Antibody Fv variants against a Dehalococcoides HEAT repeat protein

The target is a HEAT repeat domain-containing protein from Dehalococcoides: MGKSSVPYLVAKLDEYQGDALWESVKALSRIGDASSAGALVKLLSHEVSDIRWLASLGLIKIGKEGVKPLLRALSLSDARSPLLREEAHHVLTGLRDKQLKNSLSGVIKALESNSPRSDAPVAAEEALVKLKF

The starting Fv, numbered sequentially along each chain, is: VH: QVQLQESGPGLVKPSQTLSLTCSFSGFSLSTIGTGVGWIRQPSGKGLEWLAHINSSGGTYYNPSLKSRLTISKDTSKNQVSLKITSVTAADTAVYFCARFTRGLQYLDSWGQGTLVTVSS VL: DIQMTQSTSSLSASVGDRVTITCRASQSDLFGVNWYQQKPGKAVKLLIYWTDDLQSGVPSRFSGSGSGTDYTLTISSLQQEDFATYFCQQFYRLRFTFGQGTKLEIK

In silico complex, binder last:
């Protein structure tokens, strides 16, 4: 069961709970297909911390192709998702491509600032424009 | 420069609550992704992770000890505290606190440790 | 459940030796394992993170390798200051799990 199952798994995520959700997110994260990036980004604000952690690992595995949907989610965020900001920091700091990670240092610094709620959306939008994803 | 220092009672009687404080400098728990964990080491034995707390206030506990552990933070004082209830001789150990960044999954700065002995 | 196994609890070696310390993780993940050095009376020191990345300030004679569930720490030419206990560690499901440790002793 591999890349061809991604559309099915993505479609079913809202219906799953507990172990079924865990296994589905684990499968998506292990496949690491760019088409799952949007679904994984939505899970970065999930109430269960294990699910958020696993979705973050999936986005790290996708790498560059997961960055654009993550930055879009950050650019639209405000007070409603401190969990999204925490997991976005996880994803960006965990990227293994050093050049990509360095190009996102402005976003990482904004997330680490004294006012990440206001700074991170601005930095994310600047990165989307500058890096021409 | 990052520094962490543990403080504790030295000696605790069985059945009492052990309270530990980690005081740190060179970083803040107001910074996203930052966390502090507690690890212990009984004499001649290995390292056992106990709990950690991150900047968002999320707390995580070793499942084998979870009912006895409470971790908390005071961000303005740069302190993290751990309480262990109903202690026994098995809780005698050197206790360390250490910093991590949640996304990096490793403990990059450790305190020197403080010995706690549980004895009548 | 989640376990880290260092099958060798104690290892004897001489200055100048090439030393390999092994670790088996019960879970395979993207980042693998981290390695720490402990000396009596000293703070524990991170040596290697994410299987094979050298922490800043750690001498280049230390290296890590491995994949899946099997990992090694290698000291290419043992120095007097390297006699210590070495721990592997994995982070999984928001928990830190350590191996039992391998004490490296002078022969």

Every structure and binding outcome described here is a computational prediction, and none has been measured.

The first trial, heavy N54->D/light W50->Y, is predicted to be damaging. In the starting design, heavy N54 in CDR-H2 hydrogen-bonds to target E86, and light W50 in CDR-L2 lies against target G94 and R96. An aspartate could repel the glutamate, and tyrosine offers less ring surface than tryptophan. The variant cannot be placed reliably on the target, however, so neither explanation can be checked, and the starting design remains the parent sequence.

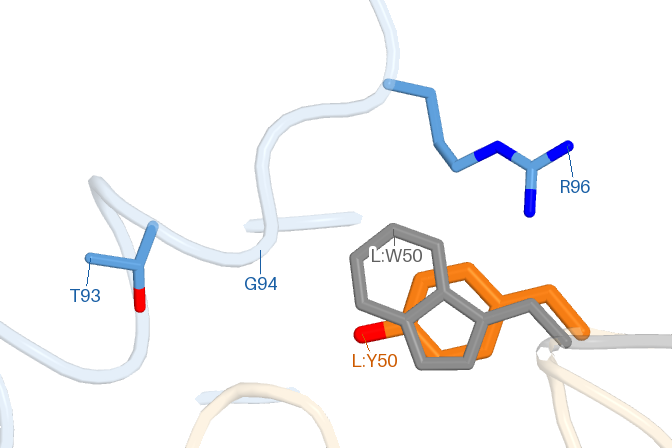
Light W50->Y beside target T93, G94 and R96, with the old side chain in gray, the new one in orange and target residues in blue. Throughout, dashed lines are the polar contacts of just the one model drawn; the text counts only contacts that most of the models share.

Heavy R102->H, in CDR-H3, is predicted to be advantageous and enters the parent sequence. The arginine forms a salt bridge with target E87 and rests against E86, but also sits near the positive charge of target R52. The histidine only grazes the two glutamates. Relief from repulsion may outweigh the lost salt bridge in this setting.

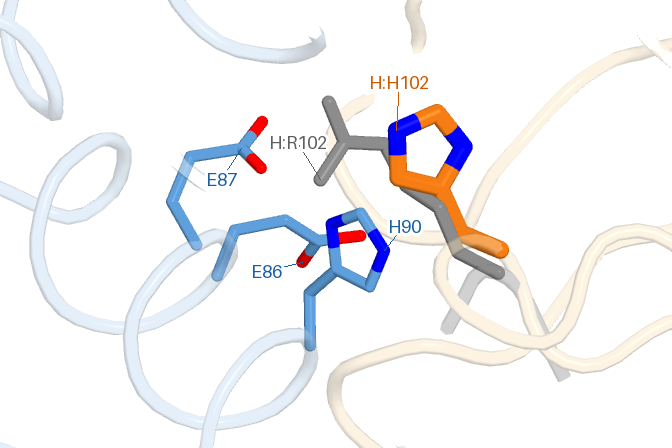
Heavy R102->H with target E86, E87 and H90.

For heavy Q105->E, also in CDR-H3, the prediction is severely damaging. The glutamine makes only glancing contact with target W53, L57 and H90, whereas the glutamate packs against H90 and hydrogen-bonds to it. These added contacts do not explain the loss. One possibility is that a charge is costly to bury beside hydrophobic target residues.

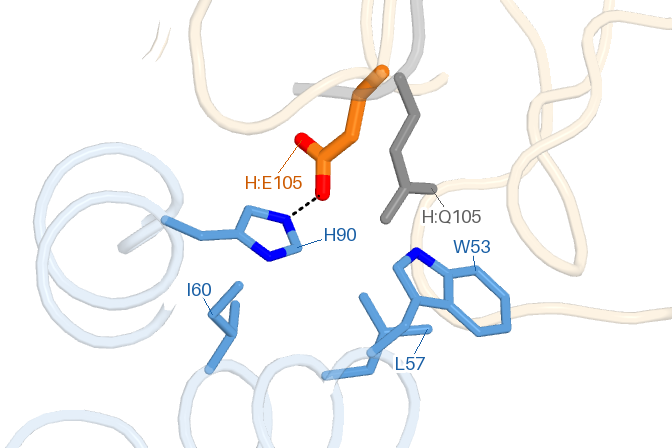
Heavy Q105->E among target W53, L57, I60 and H90.

Heavy Q105->M is predicted to be tolerated, with no clear change. Methionine settles against target W53 and L57, as suits a flexible nonpolar side chain. Elsewhere, light S28 loses its backbone hydrogen bond to target R30, and light L30 and F31 come away from target K61 and I60, respectively. The local gain and the CDR-L1 losses may cancel, and the parent sequence keeps its glutamine.

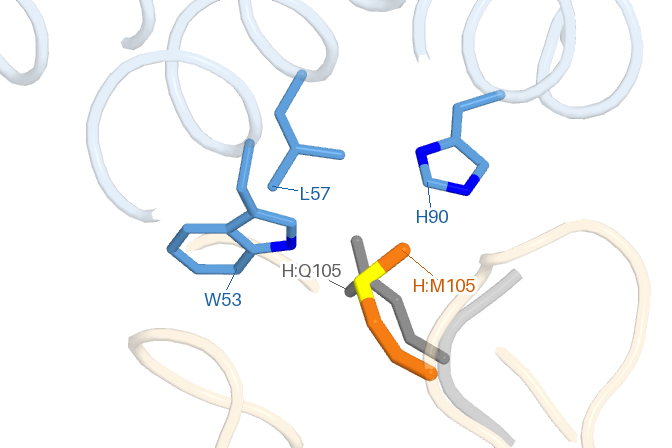
Heavy Q105->M with target W53, L57 and H90.

The CDR-L3 pair light F91->V/Y92->V is predicted to be damaging. Both aromatic rings lie against target W53 in the parent sequence. Light V91 maintains that contact, but light V92 hardly reaches it, and light L30 and F31 again lose their packing with target K61 and I60. Short branched side chains probably cover the tryptophan less well, although the trial does not separate the two edits.

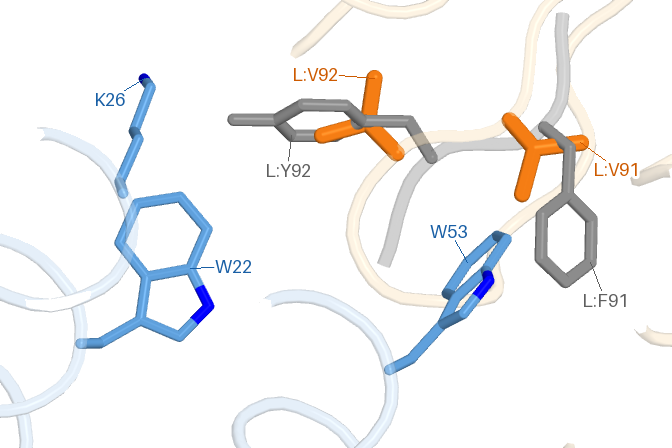
Light F91->V/Y92->V near target W22, K26 and W53.

Light Y92->W/L94->H comes out as advantageous in the prediction, and both edits are carried forward. Where the tyrosine packs against target W53 alone, light W92 spans target W22 and W53. Light H94 meets target S49 and W53, as the leucine does. The wider aromatic contact is a plausible source of the gain, but the credit belongs to the pair.

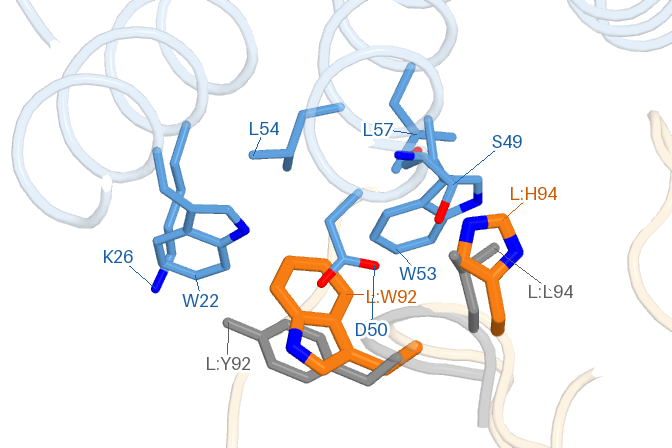
Light Y92->W/L94->H with target residues including W22, S49 and W53.

Heavy H102->G is predicted to be tolerated, doing about as well as the parent sequence. In that sequence the histidine now leans on target H90, while glycine makes no lasting target contact. Light H94 meanwhile gains a hydrogen bond to target S49. Either the histidine contributes little or the new bond compensates for it. Heavy H102 is retained.

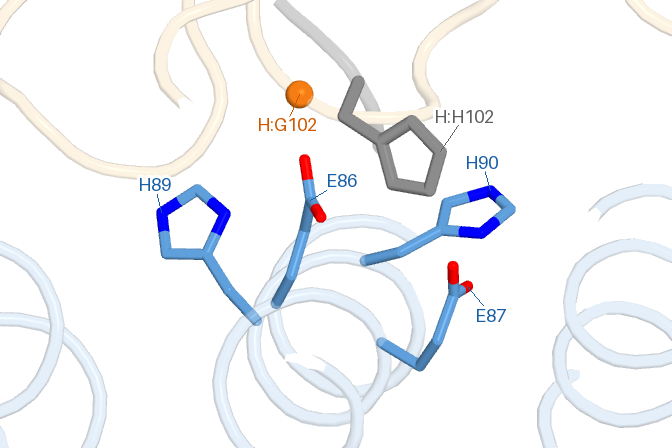
Heavy H102->G beside target E86, E87, H89 and H90.

The next trial combines heavy N54->S/H102->R with light L94 in place of H94 (light H94->L), and its predicted effect is damaging. Heavy position 54 only brushes target E86 with either side chain. Heavy R102 trades packing on target H90 for contact with E86 and a salt bridge to E87, and again approaches target R52. Light L94 touches target W53 but lacks the histidine's contact with S49. Charge repulsion and lost packing could both contribute.

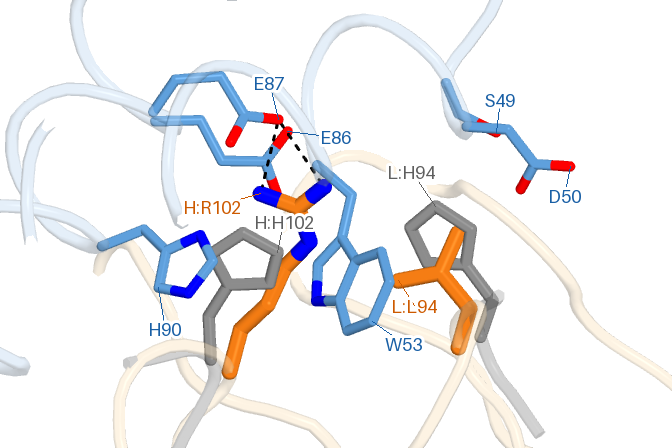
Heavy H102->R/light H94->L with target S49, D50, W53, E86, E87 and H90.

Light W92->E is predicted to be damaging. The glutamate forms a salt bridge with target K26 and still meets W53, but the contact with target W22 disappears, as does the packing of heavy H102 against target H90. An ion pair appears to be a poor substitute for a broad ring touching both target tryptophans.

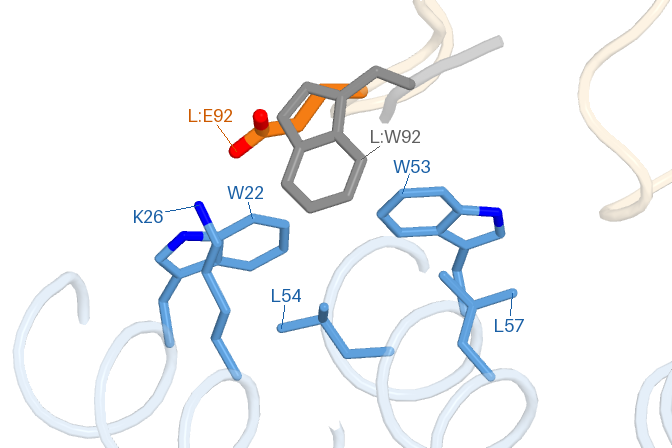
Light W92->E near target W22, K26 and W53.

A damaging outcome is predicted for heavy Q105->Y/light D52->Q/light F91->L. Heavy Q105, which hydrogen-bonds to target H90 in the current parent sequence, gives way to a tyrosine lying against target W53. Light Q52 cannot replace the aspartate's salt bridge to target R96 and scarcely contacts it, while light L91 still packs against target W53. The lost polar interactions are reasonable suspects, but no single edit can be blamed.

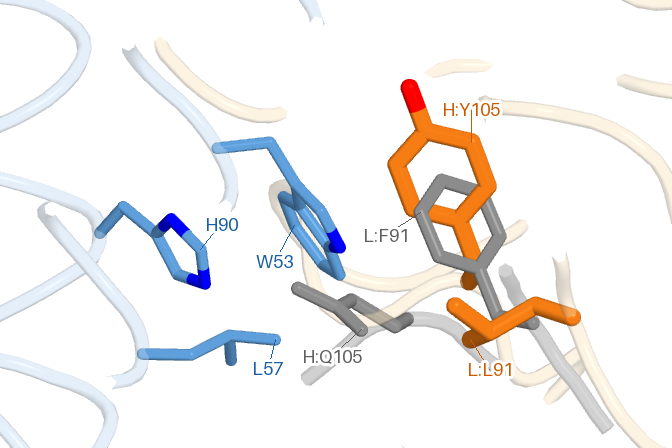
Heavy Q105->Y/light F91->L with target W53, L57 and H90.

Heavy N54->S/H102->R is predicted to be damaging. The serine, like the asparagine, is at the edge of contact with target E86. The arginine leaves target H90, rests against E86 and pairs with E87. Light H94 is intact here and no close approach to target R52 appears, so that repulsion cannot be a general explanation for the weaker arginine variants.

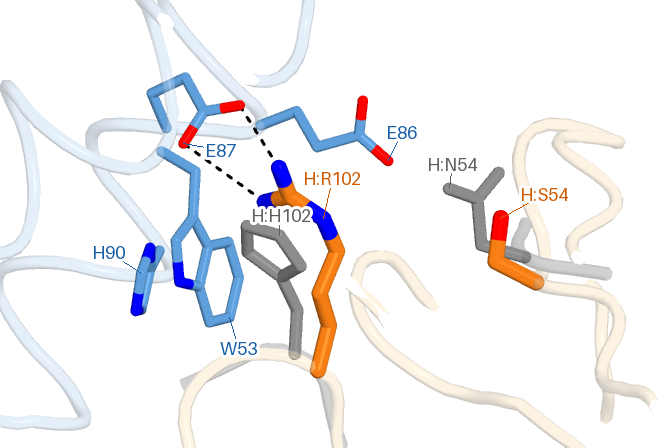
Heavy N54->S/H102->R with target W53, E86, E87 and H90.

Light W92->V is severely damaging in the prediction. The tryptophan's packing against target W22 and W53 gives way to a complex too uncertain for its contacts to be read. Together with the glutamate variant, this suggests that light position 92 needs a large aromatic surface, and that hydrophobicity alone is not enough.

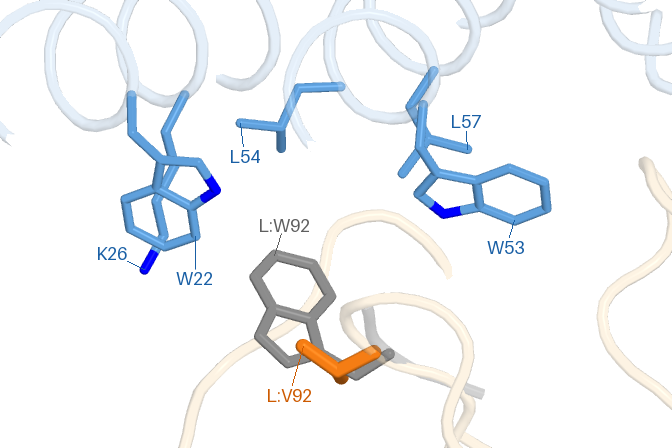
Light W92->V beside target W22, K26 and W53.

Heavy N54->S alone is predicted to be tolerated, and the parent sequence stays as it is. Neither side chain does more than skim target E86, which fits the lack of change. The result points to the arginine, alone or in combination with serine, as the liability in heavy N54->S/H102->R.

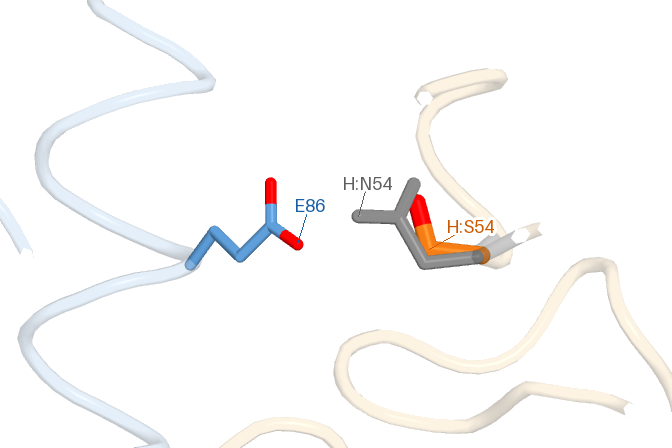
Heavy N54->S next to target E86.

Heavy N54->S/H102->R/Y106->A is predicted to be advantageous, and all three edits are kept. Heavy R102 now forms salt bridges with both target E86 and E87 while preserving the packing against H90, and heavy Q105 gains a hydrogen bond to target W53. Heavy S54 has no stable target contact, and heavy I32 loses its packing with target R85 and L111. Only heavy Y106->A distinguishes this variant from the damaging heavy N54->S/H102->R pair, so it makes the difference in this background. Neither tyrosine nor alanine there contacts the target consistently, which suggests an indirect effect: removing the ring may let CDR-H3 seat its other side chains better.

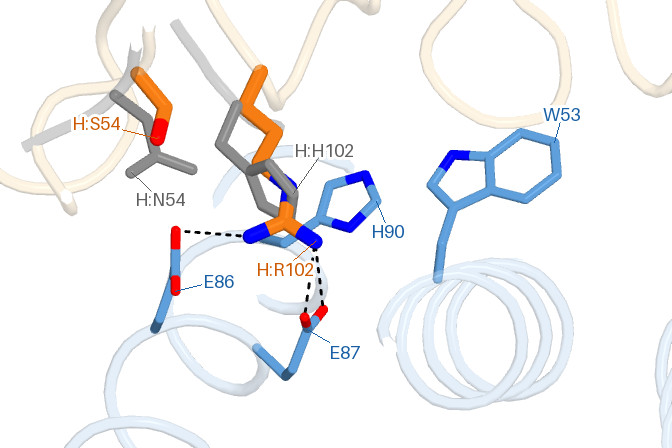
Heavy N54->S/H102->R, two of this trial's edits, with target W53, E86, E87 and H90.

This variant is the best overall and is predicted to be far better than the start, with moderate confidence in the modelled interface. Its net edits are heavy N54->S/Y106->A and light Y92->W/L94->H, giving: VH: QVQLQESGPGLVKPSQTLSLTCSFSGFSLSTIGTGVGWIRQPSGKGLEWLAHISSSGGTYYNPSLKSRLTISKDTSKNQVSLKITSVTAADTAVYFCARFTRGLQALDSWGQGTLVTVSS VL: DIQMTQSTSSLSASVGDRVTITCRASQSDLFGVNWYQQKPGKAVKLLIYWTDDLQSGVPSRFSGSGSGTDYTLTISSLQQEDFATYFCQQFWRHRFTFGQGTKLEIK

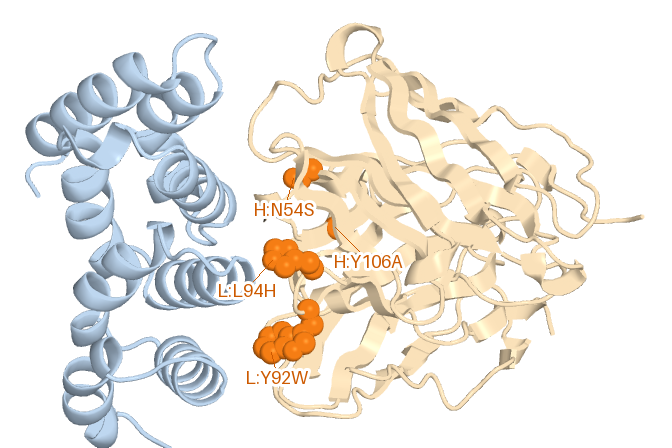
The final complex, with the target in pale blue, the binder in pale orange and side chains that differ from the start as orange spheres.

The predictions favor a binder that covers target W22 and W53 with aromatic side chains. Light W92 is the best-supported choice, reaching both tryptophans and target K26 in the final model, while light F91 adds contact with target W53. Further packing comes from light F31 on target L57, light W50 on target I60 and R96, and heavy T31 and I32 around target E112. Complementary charges flank this surface: light D52 and D53 pair with target R96, light R93 with target D50, and heavy R102 with target E86 and E87. Heavy S56 also hydrogen-bonds to target E86. Most of these positions are not varied individually, so their importance is inferred from the models.

In CDR-H3, the predictions favor an uncharged residue such as glutamine or methionine at heavy 105, and arginine at heavy 102 when heavy 106 is alanine. With tyrosine at heavy 106, histidine does better than arginine. Heavy 54 accepts asparagine or serine. The clearest things to avoid are glutamate at heavy 105 and valine or glutamate at light 92. At both positions, a variant gains a polar contact and is still predicted to bind less well.